Side-chain replacements in a nanobody against a Bacillota N-acetyltransferase

The target was an N-acetyltransferase from Bacillota, possibly just one domain of it, and the site lay mostly across its beta strands and adjoining loops. All structures and binding outcomes here came from computation, and none was measured.

Target sequence: MNEIQHIDKQFIIGEIEHPKAFLSYFESGDKEISIDHTVVSPELRGQGIAKQLVDEAVKYAKAHDLKIVPICSYVRKVIEATPEYHDVLVK

Starting nanobody: EVQLVESGGGLVQPGGSLRLSCAASGSDFIPLSMAWYRQAPGKGRELVAGINDDGNTVYADSVKGRFTISRDNAKNTLYLQMNSLRPEDTAVYYCAFLLLRRGTLAARYYWGQGTLVTVSS

The two are predicted to dock like this:
């Protein structure tokens, strides 16, 4: 199981200088983050890694009372398809 | 080393228009996401608009319908067309790029130094 690290406004799997996967965001307002990119290396595809990164970002948002603007189309699709995540979504 | 340089700021009357540009120097990166932020005196920095490499955009509610973000990937340049400007749009505008180091999945955010926009009679 790959451990997710939260550093430098990213959730990363792998070494910080050689990531195998990441989800990136930027702070876009008071109590709001915008998730702009999700990347998974080919060797990790098909293992649900991108979904795990979204889950971790939502967990972080809930823990810090943040809302999410999903600029990344994959993240938008996941959050819209997951009713329990709708509380953090900014339309 | 990467540097982001904003331009196009200035003084404009309410109802006027300005076009901001932000150019990235350097050759060893791939731009993934680009955004404009602004900071008015005494306030925190806030997102104005963002655009990712898929062309998906986000706008702050206060600028929707008035501002348009765009990017020119051949020139590594970000634009912000600002129409129907209001006094509350007065701020220093900053660009920010998420840049991926070529050949890796290592990405970092880079910020420009800012360009001042003043909307006043």
């Amino acid at each position: 199981m790959n451990e997710i690290q939260h550093i430098d406004k990213q959730f990363i799997i792998g070494e910080i200088e050689h990531p195998k996967a990441f989800l990136s965001y930027f702070e876009s307002g008071d109590k709001e983050i915008s998730i702009d990119h999700t990347v998974v290396s080919p060797e990790l595809r098909g293992q649900g890694i991108a979904k795990q990164l979204v889950d971790e970002a939502v967990k972080y948002a809930k823990a810090h009372d943040l809302k999410i603007v999903p600029i990344c189309s994959y993240v938008r699709k996941v959050i819209e398809a997951t009713p329990e995540y709708h509380d953090v979504l900014v339309k | 080393e990467v540097q982001l340089v904003e331009s196009g700021g200035g003084l404009v009357q309410p109802g006027g228009s300005l076009r901001l540009s932000c150019a990235a120097s350097g050759s060893d990166f791939i731009p993934l996401s680009m955004a404009w932020y602004r900071q008015a005196p005494g306030k925190g920095r806030e997102l104005v608009a963002g655009i990712n490499d898929d062309g998906n955009t986000v706008y702050a509610d206060s600028v929707k319908g008035r501002f348009t973000i765009s990017r020119d990937n051949a020139k590594n340049t970000l634009y912000l067309q600002m129409n129907s400007l209001r006094p509350e749009d007065t701020a220093v505008y900053y660009c920010a790029f998420l840049l991926l180091r070529r050949g890796t999945l290592a990405a970092r955010y880079y910020w420009g130094q800012g360009t001042l926009v003043t909307v006043s009679s």

Numbering runs sequentially along each chain, without an antibody scheme. In the starting model, CDR1 met the target's Asp36 and His37, CDR2 lay against His37, Val69 and Ile71, and CDR3 covered the area around Phe22. Framework residues reached the target's Phe26 to Ser28. Each mutant was made from, and compared with, the best design so far, called the parent sequence.

L105R appeared detrimental to predicted binding. The binder's Leu105, in CDR3, had nestled among the target's Pro19, Lys20, Phe22, Val39 and Ser41, and with arginine no reliable complex emerged. That largely nonpolar patch probably suited a leucine better than a long, charged side chain.

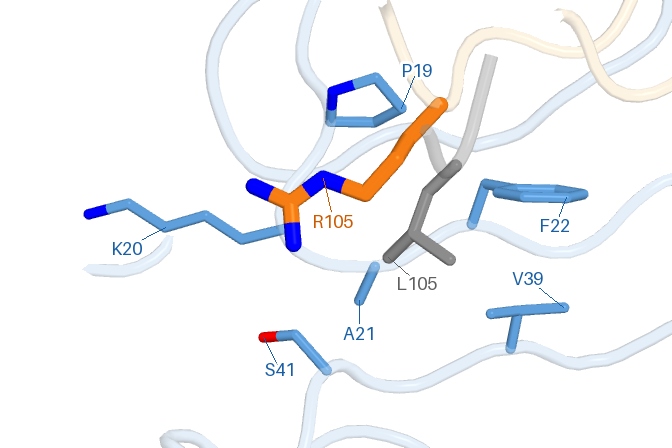
L105R near target Pro19, Phe22 and Val39, with the old side chain gray, the new one orange and target residues blue. In every panel, a dashed line is a polar contact in that particular model; the text counts only contacts that most of the models share.

D53H in CDR2 left modelled binding about as it was. Histidine rested against the target's His37 much as aspartate had, so the negative charge seemed dispensable. The binder's Leu32 picked up contacts with target Phe22 and His37, to no evident benefit, and the parent sequence stayed.

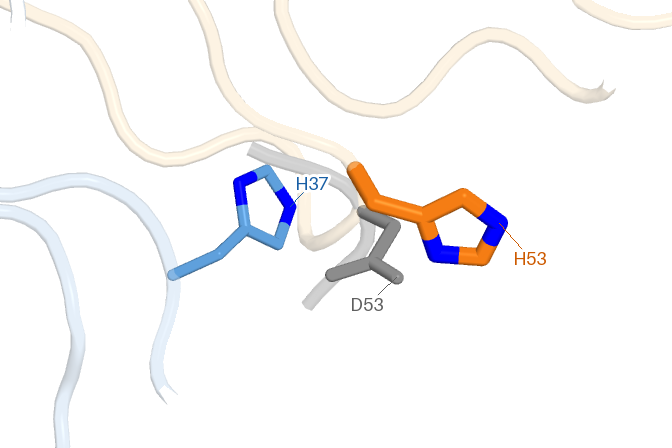
D53H beside the target's His37.

N56G/A107Y brought a large predicted loss and could not be placed convincingly on the target. In CDR2, Asn56 had hydrogen-bonded to the backbone of target Ile71. In CDR3, Ala107 had lain against target Phe22 while its backbone bonded to Gln10. Glycine could have cost the first bond, or tyrosine could have crowded a tight spot.

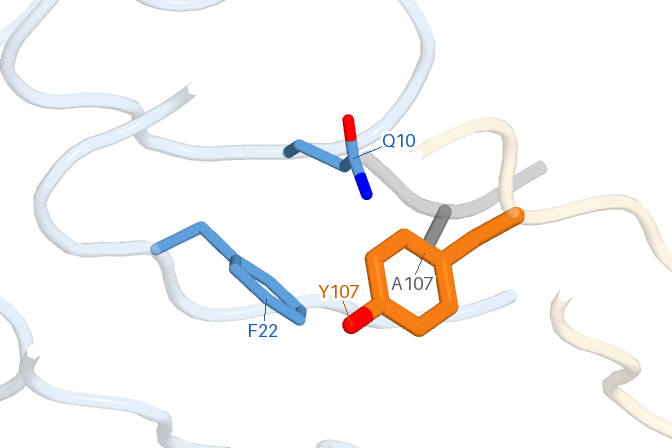
A107Y with the target's Gln10 and Phe22.

The S33T mutant's predicted affinity was maintained. Threonine kept this CDR1 position's hydrogen bond to target Asp36, while its packing shifted from Asp36 to Phe26. Either small hydroxyl side chain apparently served, and serine was retained.

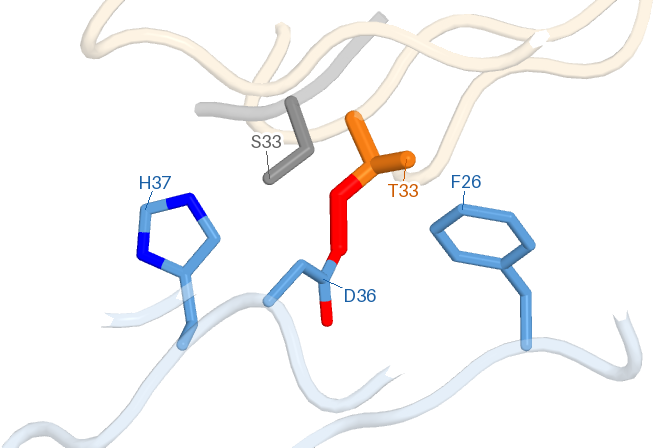
S33T among the target's Phe26, Asp36 and His37.

L100T/A107V appeared harmful to computed binding, and its docking was uncertain. Both CDR3 positions faced the target's Phe22, Leu100 only grazing it and Ala107 packing against it. Threonine and valine branch close to the backbone, which may have been awkward here, but their effects could not be separated.

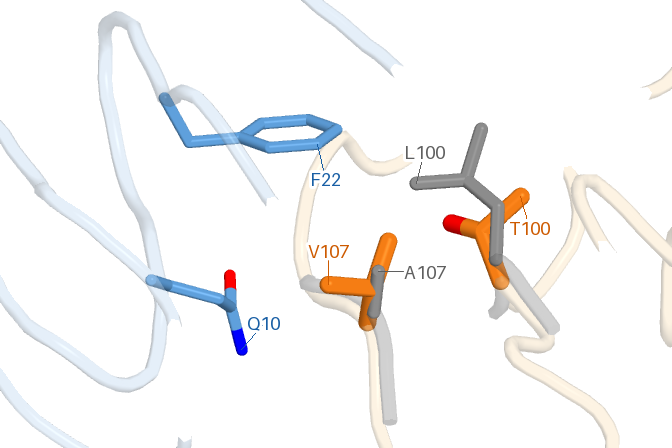
L100T/A107V with the target's Gln10 and Phe22.

V58P/L105P greatly weakened predicted binding, leaving no dependable pose. The binder's Val58, in CDR2, had covered target Val69 and Ile71, and Leu105 had filled the patch beside Phe22. Proline restricts the backbone and lacks an amide hydrogen, so either replacement might have distorted its segment as well as disturbing the packing.

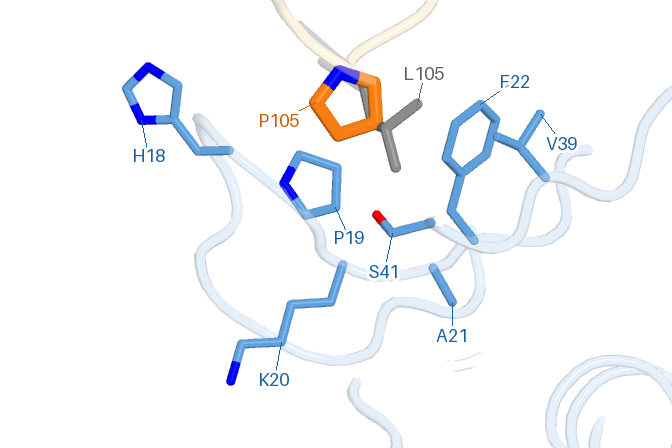
L105P near the target's Pro19, Lys20, Phe22, Val39 and Ser41.

For R108K in CDR3, the predicted consequence was no real difference. Arginine and lysine each just brushed the target's Asp8, so the swap preserved both the positive charge and a marginal contact. Arginine stayed.

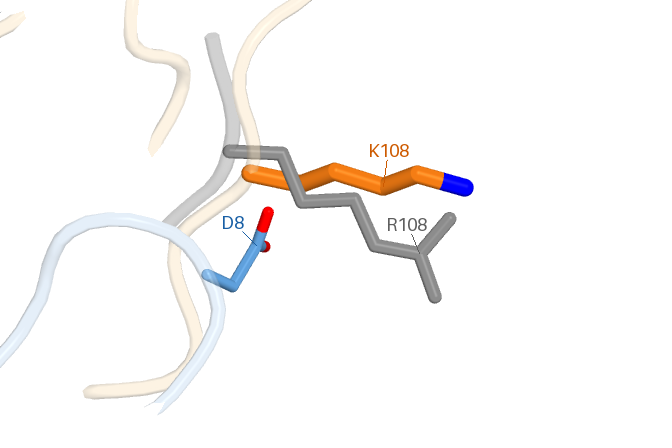
R108K and the target's Asp8.

The D28G mutant's modelled affinity was essentially unchanged. This CDR1 position made no lasting contact with the target as either aspartate or glycine, which probably explained the indifference. It was not carried forward.

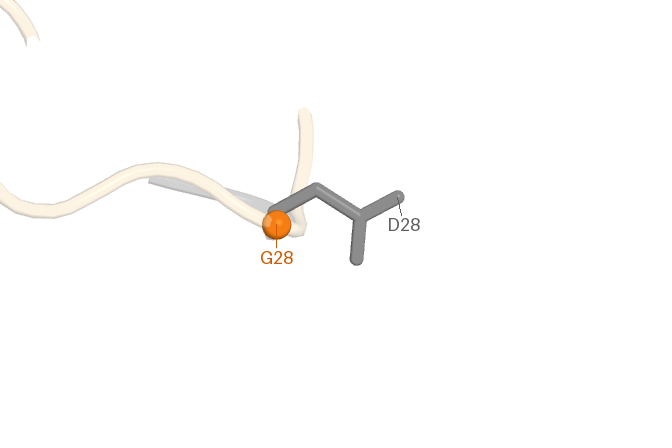
D28G, with no target residue near enough to draw.

A106K appeared beneficial to predicted binding. Ala106 in CDR3 had scarcely reached the target's Glu17 and Pro19. Lysine packed along both, formed a salt bridge with Glu17 and hydrogen-bonded to the backbone of Ile16. Its long chain and terminal positive charge seemed well matched to this acidic loop, and the mutant became the parent sequence.

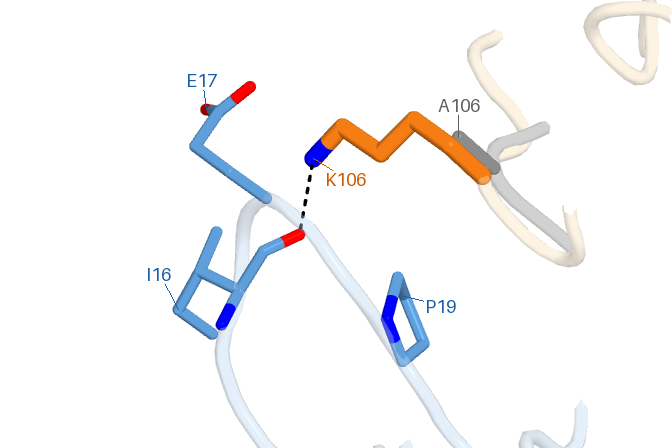
A106K beside the target's Ile16, Glu17 and Pro19.

L100Y/Y109F sharply weakened computed binding, and no trustworthy arrangement was found. In CDR3, Tyr109 had packed against the target's Lys9, Tyr25 and Phe26, hydrogen-bonding to Asp36 and the Tyr25 backbone. Phenylalanine removed its hydroxyl, while tyrosine at binder position 100 added a large ring near target Phe22. This pair alone could not show which mattered.

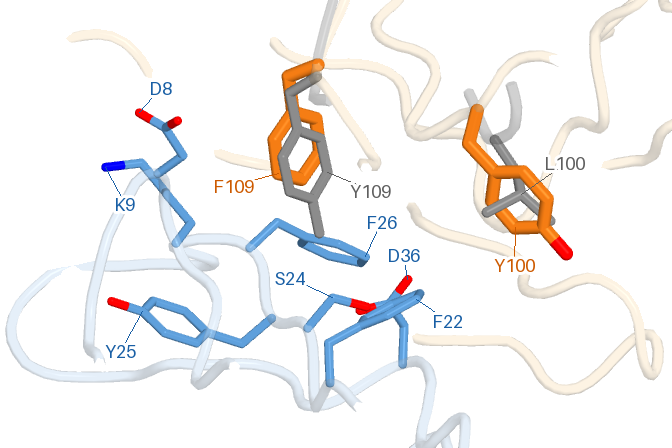
L100Y/Y109F with target residues including Phe22, Tyr25, Phe26 and Asp36.

N56A/L100Y also gave a large predicted loss, again without a credible pose. Alanine could not make the side-chain hydrogen bond from binder Asn56 to the backbone of target Ile71, and tyrosine again replaced the leucine near Phe22. Asn56 removal and L100Y had each now featured in two heavy losses, making both suspect, though neither was tested alone.

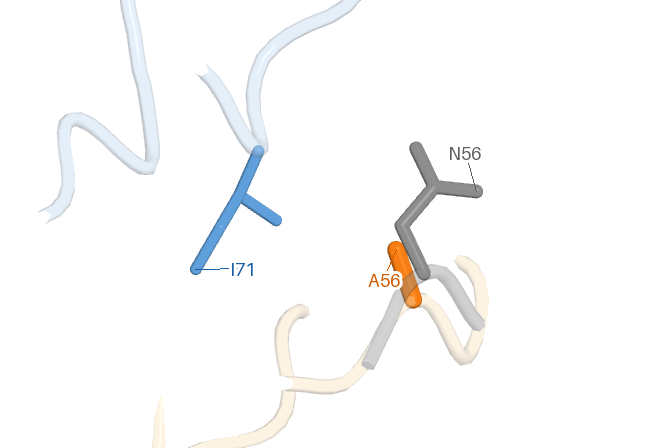
N56A next to the target's Ile71.

The D54E/L100M mutant's predicted affinity increased greatly. Asp54 in CDR2 had made no consistent contact, whereas glutamate, one carbon longer, packed on target Ser73 and hydrogen-bonded to its side chain and backbone. Flexible, unbranched Met100 settled against target Phe22, which leucine had only grazed. The binder's Asn52 also gained a bond to the backbone of target Asp36, and Asn56 packed on Ile71. Better reach at either position could have accounted for the gain, and both replacements entered the parent sequence.

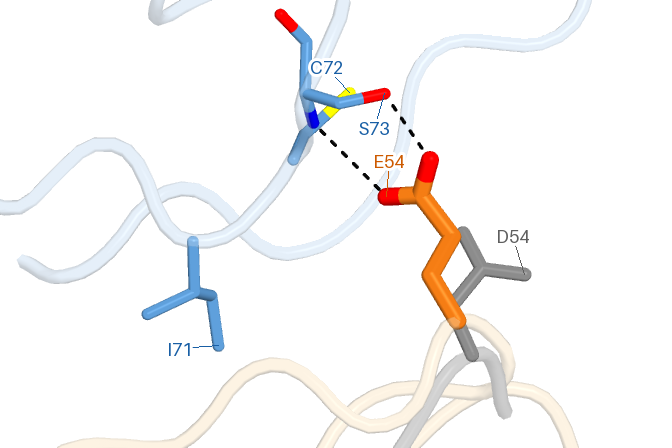
D54E with the target's Ile71, Cys72 and Ser73.

L32H/M100V appeared detrimental to modelled binding. His32 in CDR1 kept leucine's packing on target His37 and added a hydrogen bond, but the shorter Val100 hardly reached Phe22. Packing also lapsed between binder Glu54 and target Ser73, and between binder Tyr109 and target Phe26. The result fitted a need for reach at position 100, although the histidine may have contributed.

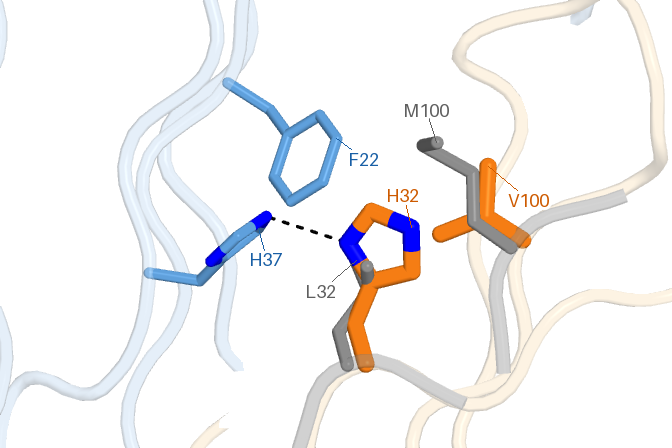
L32H/M100V with the target's Phe22 and His37.

D53S/Y109M strengthened predicted binding and became the parent sequence. Ser53 kept the hydrogen bond to target His37 that Asp53 had by then acquired. Met109 made no persistent contact, giving up tyrosine's bonds to target Tyr25 and Asp36 and its packing on Phe26. The contacts did not explain the gain. They did suggest that Tyr109 was dispensable, which cast more suspicion on L100Y in the earlier L100Y/Y109F mutant.

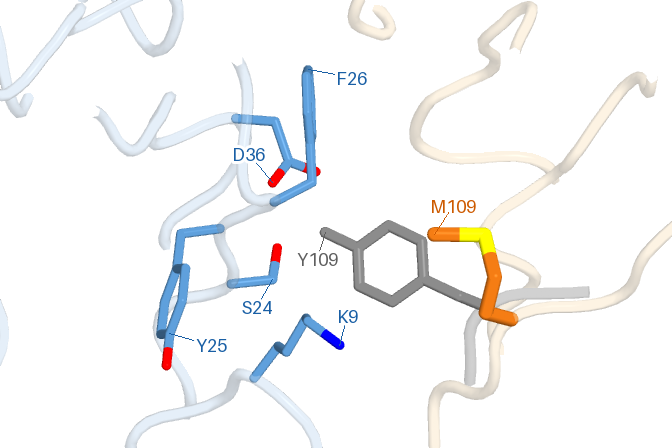
Y109M with the target's Lys9, Ser24, Tyr25, Phe26 and Asp36.

For L32Y/S53T, the computed consequence was a large loss. Tyr32 touched the target's Phe22 and His37 as leucine had, and Thr53 kept the bond to His37 while adding some packing. However, the binder's Met100 lost its hold on Phe22. The added bulk may have displaced it, but neither replacement could be blamed individually.

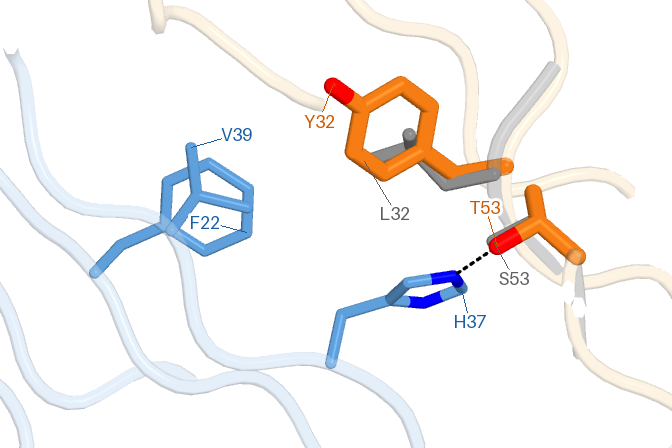
L32Y/S53T near the target's Phe22, His37 and Val39.

The T57L mutant's predicted affinity decreased. Thr57 in CDR2 had only skimmed target Ile71, and leucine made no stable contact. Neighbouring Val58 came away from target Val69, although binder Ser53 gained packing on His37. Threonine may therefore have helped indirectly, by keeping this stretch of CDR2 in position.

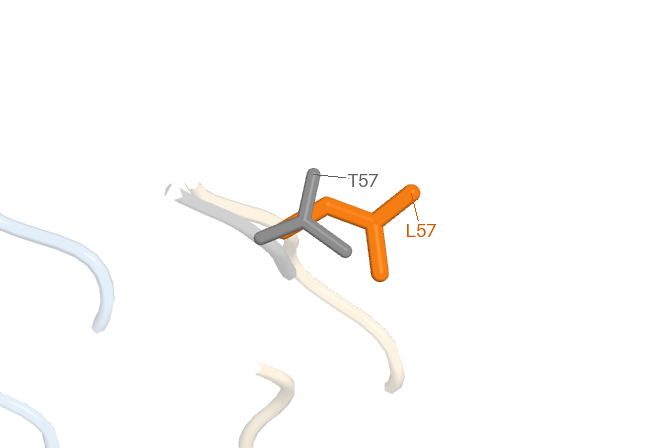
T57L, with no target residue close enough to show.

G50D appeared highly detrimental to predicted binding and yielded no convincing complex. Gly50 in CDR2 had sat at the edge of contact with target Phe26. Aspartate probably lacked room there, and it would have brought a negative charge near an aromatic ring and the target's Asp36.

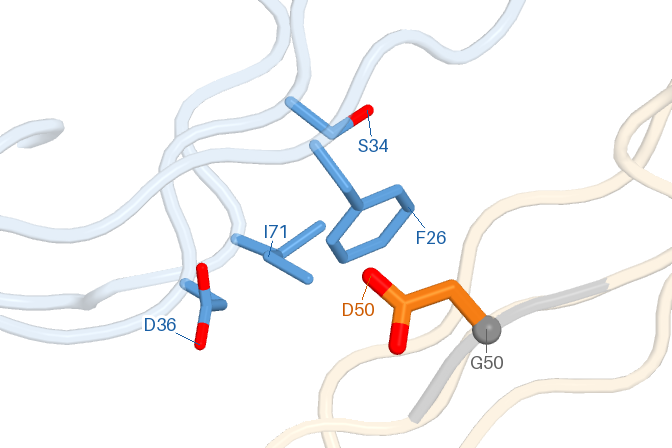
G50D laid onto the parent's pose, with the target's Phe26, Ser34, Asp36 and Ile71.

The best design overall was the D53S/Y109M mutant, which carried D53S/D54E/L100M/A106K/Y109M relative to the start. Its predicted binding was far better than the starting nanobody's, and its interface was modelled with confidence.

Final nanobody: EVQLVESGGGLVQPGGSLRLSCAASGSDFIPLSMAWYRQAPGKGRELVAGINSEGNTVYADSVKGRFTISRDNAKNTLYLQMNSLRPEDTAVYYCAFLLMRRGTLKARMYWGQGTLVTVSS

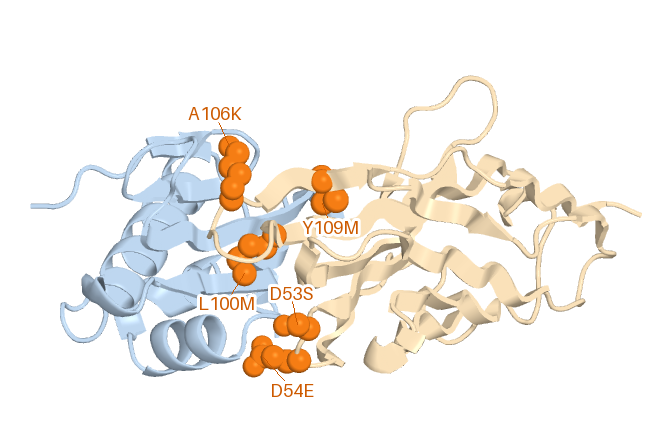
The final complex, with the target pale blue, the binder pale orange and the side chains that differ from the start as orange spheres.

Taken together, the predictions favored nonpolar cover for the target's Phe22 and its surroundings, supplied by the binder's Leu32, Met100, Leu105 and small Ala107. The binder's Leu47 and Val58 provided similar cover around target Phe26, Val69 and Ile71. Positive charge suited the target's Glu17 loop: Lys106 was the one replacement that helped on its own, and Arg108 also paired with Glu17 in the final model.

The favored polar contacts were small hydroxyl side chains at binder positions 33 and 53 for target Asp36 and His37, asparagines at 52 and 56 for the Ile71 backbone, and a glutamate at 54 long enough to reach Ser73. Binder position 28 tolerated glycine, and 109 did not need its aromatic ring.

The predictions argued most directly against arginine at binder position 105, aspartate at 50 and leucine at 57. On the weaker evidence of paired replacements, they also disfavored prolines at 58 and 105, removal of Asn56, rings at 32, larger residues at 107, and tyrosine or short branched side chains at 100.